Mutating a minibinder against a Thermogladius DUF2118 protein

The target was a DUF2118 domain-containing protein from Thermogladius.

Target sequence: MYYFPAVLIPCSSNARWCLVENQLCPSNDSCTEGVGFCVVEYESALNRVDFSNSQVLDDMVVIDKYGAGIRGSSGVYLRKGDRVCLQEVSSAYAYLTKKEGDAVKRGERIGFALSVKGAVRTVKSVCEGIITLIVNITWETPEKYIIVVVKEDELRRIHVREDKGGCVKERAG

Starting binder sequence: MRKKRILKKMKKDVKDIFDMLSNKFSDLEKEINKGGGGVDIDEIKKMMKDIAIIILFLYERIDKYLFRLKKLL

Modelled complex:
């Protein structure tokens, strides 16, 4: 089944999500103990990436809104200044067999490309780490994808909660 | 307008990939039917792998467009 994750950015009004430390919870416009987040169009995530310096321009959260993320295990927080590895895949058609959240090593097969003449080639990762975003930037032929990878030891993982009142900062005493 | 644009893109993608598959199959037939110089089995294996991958592209594009059309209904 074809699908893609959600991207959230900080927002001051109408926030439907609240991030407190590493816990992301649903919110009813009231995120007093954390930072409110709003869903944006997935492809707009690339506006928050500095391609010249290979780093995150502005904070964003990527969550898997299908199954796994809902079970509270996987989301990532991309913080302004975080370093990323970027890979462009350009061909008449591209088929990526890896998904956001998957680990990759340099040289590992991540998909196939199909040229206008029907030539098939293997697409190999130039990055090592966890894939955080796979964005199709043209939706035309030739297809172009940008893959954003963060080193596993630099990745900020978050826990996605489904309960609306679950995100409260811990207090001493 | 959005529906019409999706259907137009679907038609183009499926047609183009199918034509690529047909051409690859034609190339395979020519290799199998060589006489006098011998058939290159390694080339046949490569052609068959490419054909299989092109079939996956065709399947994936159809599955993708079925998903997009379902969201419009």
């Amino acid at each position: 089944m074809y699908y893609f994750p959600a991207v959230l950015i900080p927002c001051s009004s109408n926030a439907r999500w609240c991030l407190v430390e590493n816990q992301l919870c649903p919110s009813n416009d009231s995120c007093t103990e954390g930072v409110g987040f709003c869903v944006v169009e997935y492809e707009s995530a690339l506006n928050r990436v500095d391609f010249s310096n290979s780093q995150v321009l502005d904070d964003m959260v990527v969550i898997d809104k299908y199954g796994a993320g809902i079970r509270g295990s996987s989301g990532v927080y991309l913080r302004k200044g975080d370093r990323v590895c970027l890979q462009e895949v350009s061909s008449a058609y591209a088929y990526l067999t890896k998904k956001e959240g998957d680990a990759v090593k340099r040289g590992e097969r991540i998909g196939f490309a199909l040229s206008v003449k029907g030539a098939v080639r293997t697409v190999k990762s130039v990055c090592e780490g966890i894939i955080t975003l796979i964005v199709n930037i043209t939706w035309e032929t030739p297809e172009k994808y940008i893959i954003v990878v963060v080193k596993e030891d630099e990745l900020r993982r978050i826990h996605v909660r489904e309960d609306k009142g679950g995100c409260v900062k811990e207090r001493a005493g | 307008m959005r529906k019409k644009r999706i259907l137009k893109k679907m038609k183009k993608d499926v047609k183009d990939i199918f034509d690529m598959l047909s051409n690859k199959f034609s190339d395979l037939e020519k290799e199998i039917n060589k006489g006098g110089g011998g058939v290159d089995i390694d080339e046949i294996k490569k052609m068959m792998k490419d054909i299989a991958i092109i079939i996956l592209f065709l399947y994936e594009r159809i599955d993708k467009y079925l998903f997009r059309l379902k969201k419009l209904l």

All structures and binding outcomes here were computed, not measured.

The first mutant carried F67A, in the binder's second helix, and was computed to be neutral against the template, meaning the best design so far (here, the starting binder). F67 had rested against target M1, whereas alanine found no lasting contact. That ring apparently contributed little in the starting pose. As with any neutral result, the template stayed unchanged.

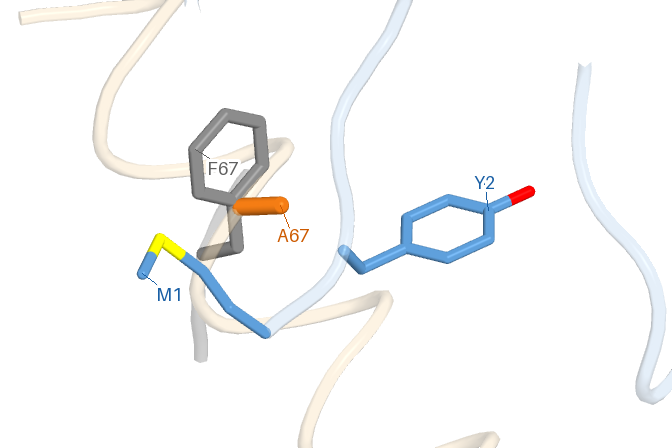
Binder mutation F67A near target M1 and Y2, with the old side chain gray, the new one orange and target residues blue. Only one of the repeated predictions is pictured each time, with dashes for its possible hydrogen bonds; the discussion ignores those that don't recur across predictions.

L56M, also in helix 2, made no appreciable computed difference. Leucine lay against target Y95, and the longer, more flexible methionine reached target F112 as well. Both are reasonable hydrophobic partners for aromatic rings, but the added contact brought no predicted advantage.

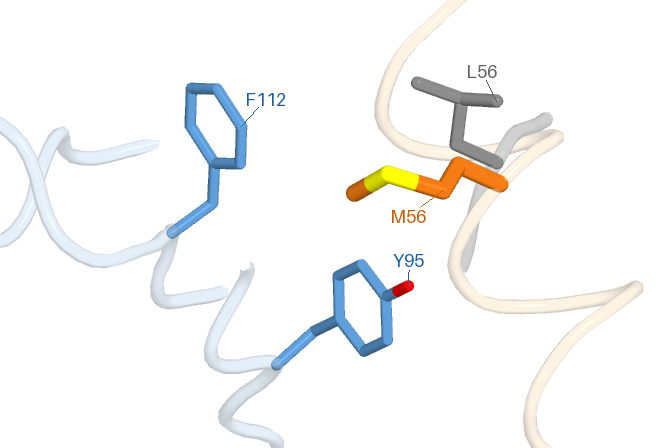
L56M beside target Y95 and F112.

M20K in helix 1, together with R61N in helix 2, was computed to be strongly favorable. K20 kept methionine's contacts with target L114, V116 and G118, gave up target Y93, and added a hydrogen bond to the V116 backbone. Lysine plausibly suited this spot because its hydrocarbon stem can pack while its amine reaches a backbone carbonyl.

Binder R61 had leaned on target Y93, hydrogen-bonded to the target A94 backbone and formed a salt bridge with target E143, while the shorter N61 only grazed Y93 and E143. Elsewhere, binder K9 gained a hydrogen bond to target T141, binder D16 and D63 met target Y93 and M1 respectively, and binder K24 lost its packing against target G118. Removing the arginine may have let the helices settle differently, but neither mutation was tested alone. The double mutant became the template.

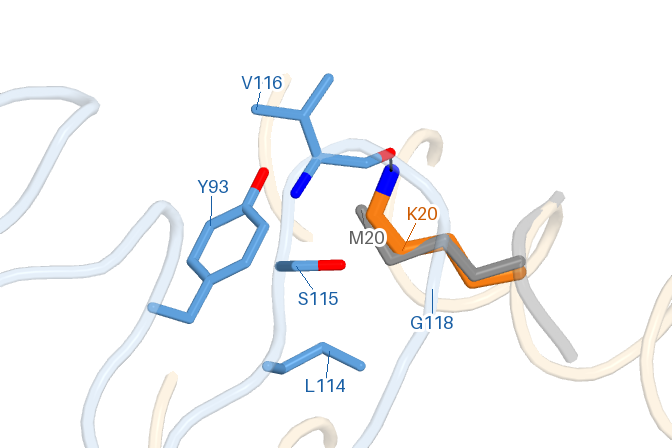
M20K among target Y93, L114, S115, V116 and G118.

Pairing I53A with F67V in helix 2 was computed to be highly unfavorable. I53 had spanned target F112 and V120, but alanine reached only V120. In this template F67 lay across target Y2, Y3 and F4, and valine lost Y3. Both mutations reduced hydrophobic coverage, a likely cause of the decline. The earlier F67A result could not clear position 67 of blame, since the ring had different neighbors then.

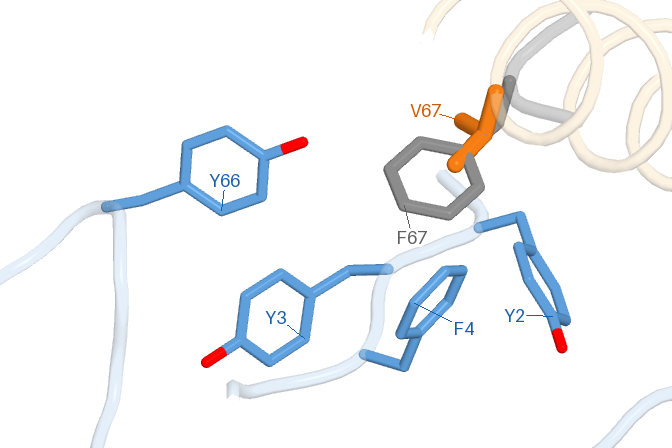
F67V with target Y2, Y3, F4 and Y66.

R68H, near the end of helix 2, came out as strongly unfavorable in the computation. Histidine retained arginine's contact with target W139 and added target F4, but two hydrogen bonds disappeared elsewhere, from binder K9 to target T141 and from binder K64 to target Y145. A long, cationic arginine may have suited the tryptophan better than a short, mostly uncharged ring did.

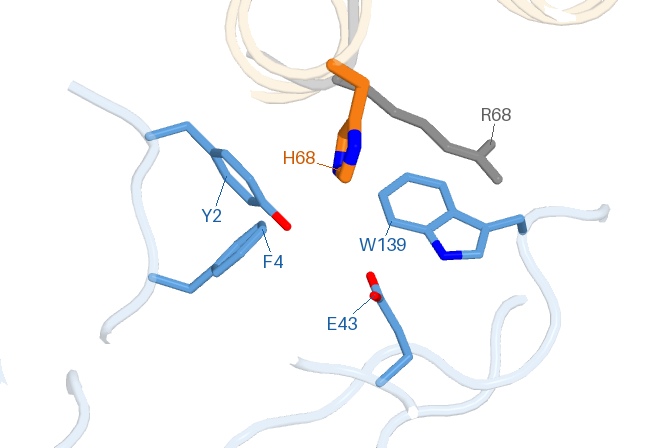
R68H alongside target Y2, F4, E43 and W139.

For K30D in helix 1 plus D63S in helix 2, the computed effect was neutral. Binder position 30 had no persistent target contact with either charge. S63 preserved aspartate's hydrogen bond to the target Y2 backbone but lost the packing against target M1 and Y2, while binder E60 picked up Y2. A small polar residue that kept the backbone bond seemed sufficient.

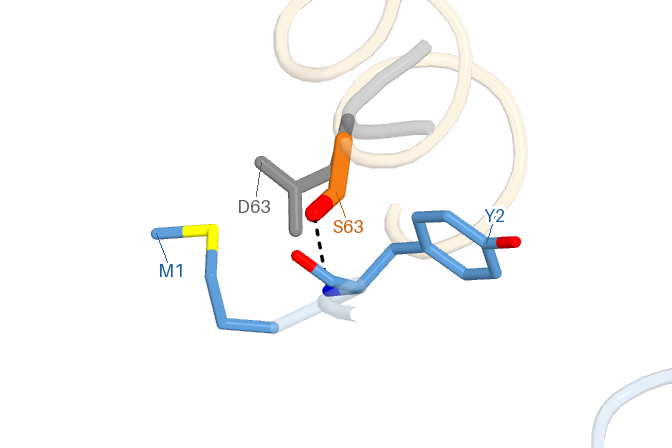
D63S next to target M1 and Y2.

The mutant with I17V in helix 1 and Y65I in helix 2 was computed to be very unfavorable. In the template, I17 touched target Y93 and L114, and Y65 sat against target W139. The mutant could not be placed reliably on the target, so its contacts were unknown. Trimming one side chain and removing an aromatic ring from the other might have loosened both patches.

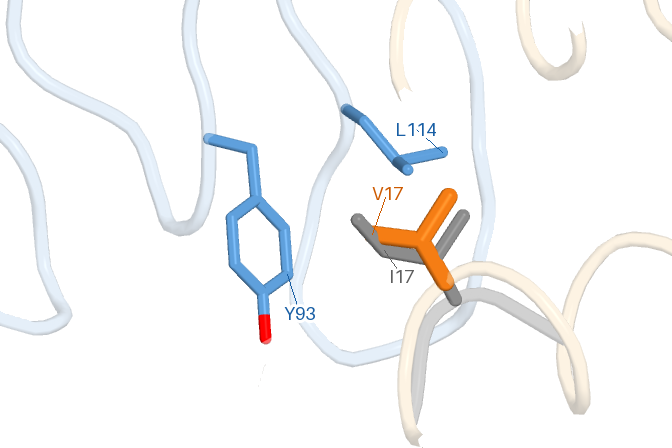
I17V with target Y93 and L114.

D16N in helix 1 and D50N in helix 2 were together computed to be strongly unfavorable. D16 had touched and hydrogen-bonded to target Y93, while D50 adjoined target V120. Again, no trustworthy pose emerged. Asparagine is about the size of aspartate, which suggested that charge or hydrogen-bonding character mattered at one or both sites.

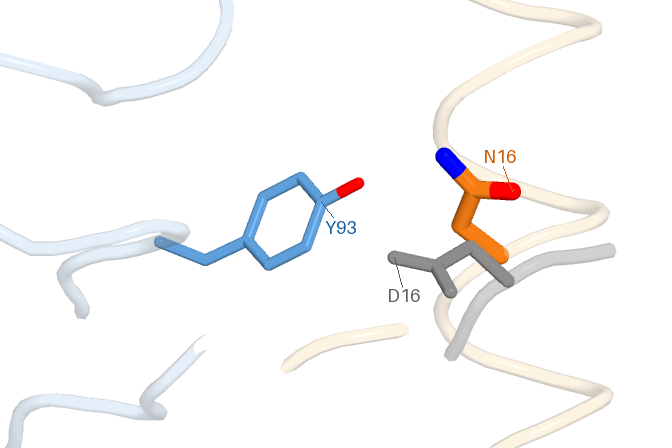
D16N and target Y93.

F57I, in the middle of helix 2, was computed to be neutral. Phenylalanine had covered target Y93, A94, Y95, F112, A113 and L114, of which isoleucine kept only Y93 and L114. Binder I17 and Y65 also came away from target L114 and W139 respectively. However, binder K9 exchanged its bond to target T141 for a salt bridge with target E140, binder D13 bonded to T141, and binder K64 bonded to the target A94 backbone. These polar gains may have offset the lost packing. The template kept F57.

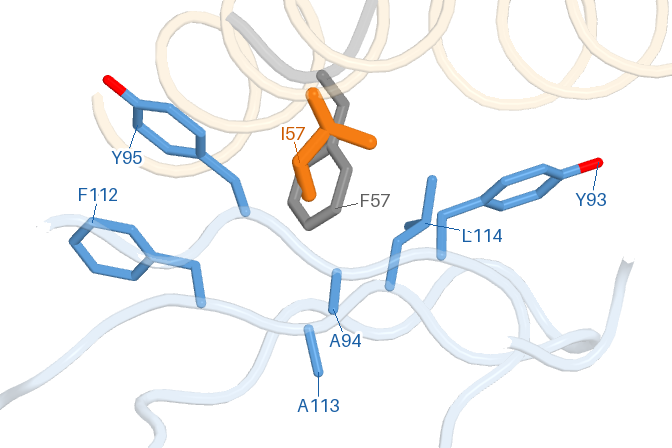
F57I against target Y93, A94, Y95, F112, A113 and L114.

With D13Q in helix 1, predicted binding was essentially unchanged. Glutamine lay against target Y93 as aspartate had. Binder K9 again traded target T141 for a salt bridge with target E140, and binder Y65 gained a hydrogen bond to the target W139 backbone. The negative charge at position 13 therefore appeared dispensable.

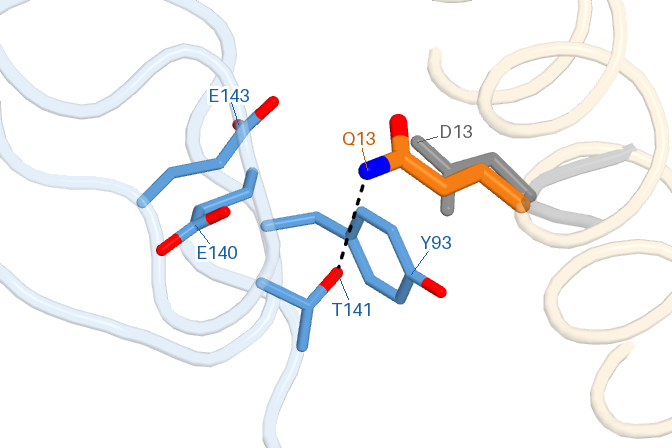
D13Q near target Y93, E140, T141 and E143.

K9P in helix 1 had a large unfavorable computed effect. Lysine had contacted target E140 and hydrogen-bonded to target T141, and proline did neither. Binder D63 also lost its hold on target M1 and Y2, although binder D13 gained a bond to T141 and binder E60 reached Y2. Proline lacks the backbone NH that a helix relies on, so distortion may have compounded the loss of the lysine.

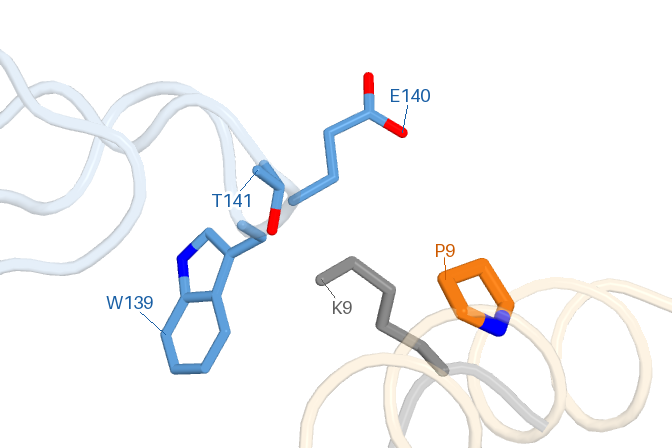
K9P beside target W139, E140 and T141.

I17M in helix 1 was computed to be neither favorable nor unfavorable. Methionine stayed on target Y93 but lost target L114, while binder K64 and Y65 gained hydrogen bonds to the backbones of target A94 and W139 respectively. The L114 contact from this position seemed either minor or replaceable.

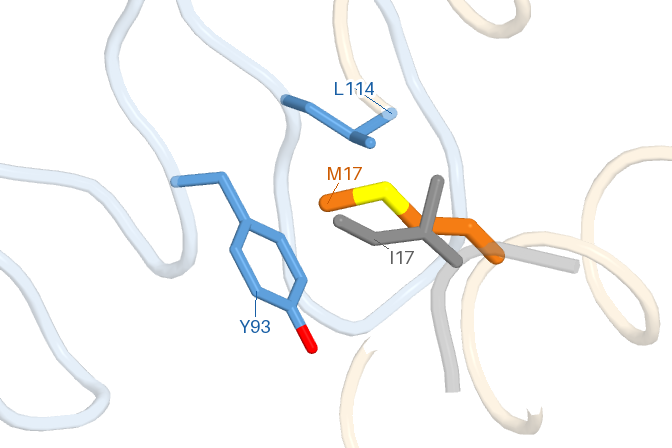
I17M alongside target Y93 and L114.

Combining K9R and I17L in helix 1 was computed to be highly unfavorable. R9 remained against target E140 and formed a salt bridge with it but lost the bond to target T141, and L17 kept only target Y93. Similar local changes had occurred in neutral mutants, so they explained little. Binder I54 also left target V120 and binder Y65 left target W139, hinting at a wider shift that could not be assigned to either mutation.

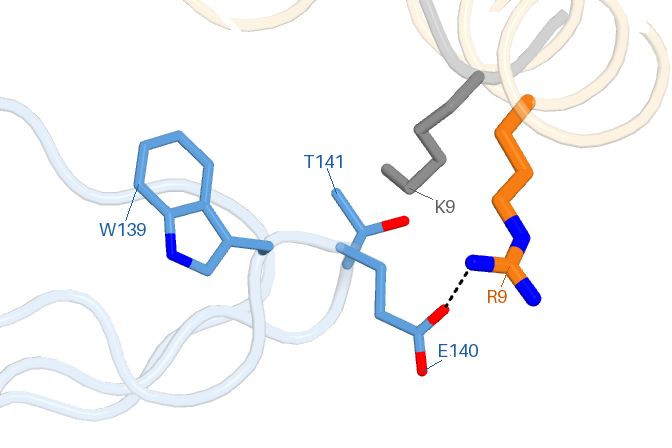
K9R near target W139, E140 and T141.

The adjacent helix 2 mutations D63V and K64R gave a strongly unfavorable computed result. Valine still touched target Y2 but lost target M1 and, having no polar side-chain group, the hydrogen bond to the Y2 backbone. R64 preserved lysine's salt bridge with target E143 and hydrogen bond to target Y145, yet no longer nestled against target Y2 and W139. Either set of losses could have been responsible.

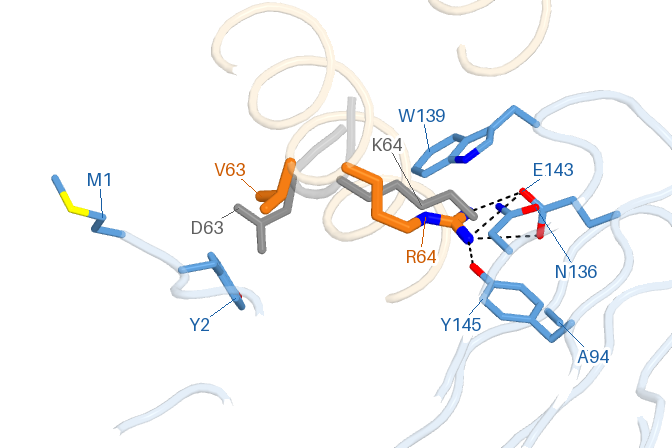
D63V and K64R with target residues including M1, Y2, W139, E143 and Y145.

D13N in helix 1 was computed to be very unfavorable. Asparagine still met target Y93, but binder K9 lost its bond to target T141, binder D63 left target M1, and binder K64 left target W139. Charge removal alone could not account for this, because glutamine had been tolerated. Perhaps the shorter amide could not support the compensating bonds seen elsewhere with D13Q.

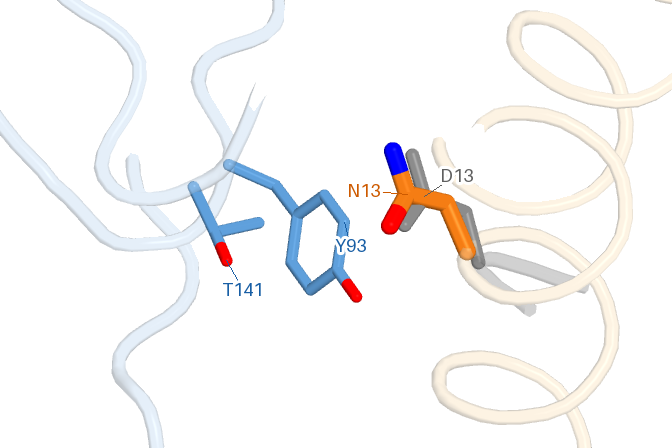
D13N next to target Y93 and T141.

F18T in helix 1 was computed to be favorable, and this mutant became the template. Neither side chain made sustained contact with the target. Binder Y65 gained a hydrogen bond to the target W139 backbone, and binder I17 lost target L114. Both changes had also accompanied the neutral I17M, so the contacts did not explain the gain. Replacing a bulky ring with a small polar residue may have acted indirectly, through the binder's own packing.

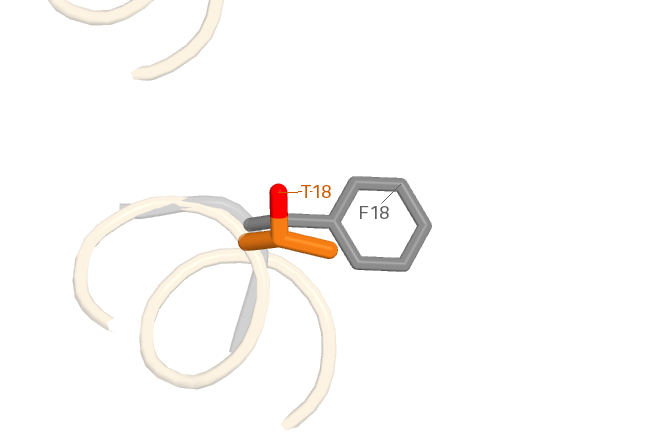
F18T, with no target residue near enough to be drawn.

D16L in helix 1 with K71R in helix 2 was computed to be strongly unfavorable. Leucine could not reproduce aspartate's hydrogen bond to target Y93 and only brushed that residue. R71 kept lysine's contact with target F4 and added a salt bridge with target E43, while binder Y65 lost both its packing and its backbone bond with target W139. The losses plausibly outweighed the new ion pair, though the two mutations were not separated.

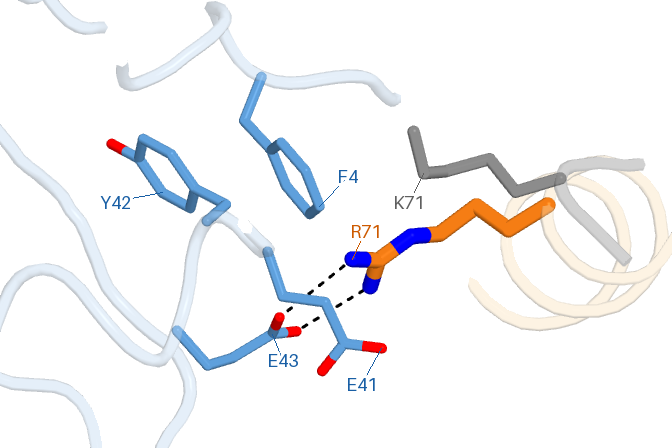
K71R with target F4, E41, Y42 and E43.

The best design overall carried F18T, M20K and R61N, and was computed to be far more favorable than the starting binder, with a confidently predicted interface.

Final binder sequence: MRKKRILKKMKKDVKDITDKLSNKFSDLEKEINKGGGGVDIDEIKKMMKDIAIIILFLYENIDKYLFRLKKLL

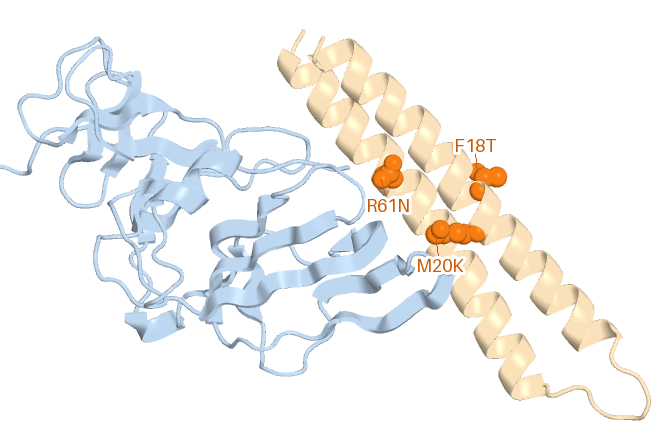
The final complex, with the target pale blue, the binder pale orange and side chains that differ from the start as orange spheres.

For this target, the predictions favored a hydrophobic center with polar contacts around it. Binder I53, I54, L56 and F57 covered the target strands bearing Y93, Y95, F112, L114 and V120, with binder I17 also on Y93. Methionine at 17 or 56 and isoleucine at 57 were each tolerated. The preferred binder also had lysine at 20, bonding to the target V116 backbone, in combination with a short asparagine at 61, plus threonine at the noncontacting position 18.

Around that center, the predictions favored keeping binder K9 beside target E140 and T141, aspartate at 16 and aspartate or glutamine at 13 beside target Y93, and aspartate at 50 beside target V120. Binder position 63 suited a small hydrogen-bonding residue facing the target Y2 backbone, and 64 a lysine reaching target E143 and Y145. Aromatic Y65 and F67 and long, cationic R68 and K71 on the binder covered the target's aromatic loop residues Y2, Y3, F4 and W139.

The clearest mutations to avoid were K9P, D13N and R68H, each strongly unfavorable alone in the predictions. Shrinking the side chains at 53 and 67 or at 17 and 65 was disfavored as a pair, as were D16N with D50N, D16L with K71R, K9R with I17L, and D63V with K64R. Even conservative swaps could be costly, and a new salt bridge did not improve predicted binding when contacts were lost elsewhere.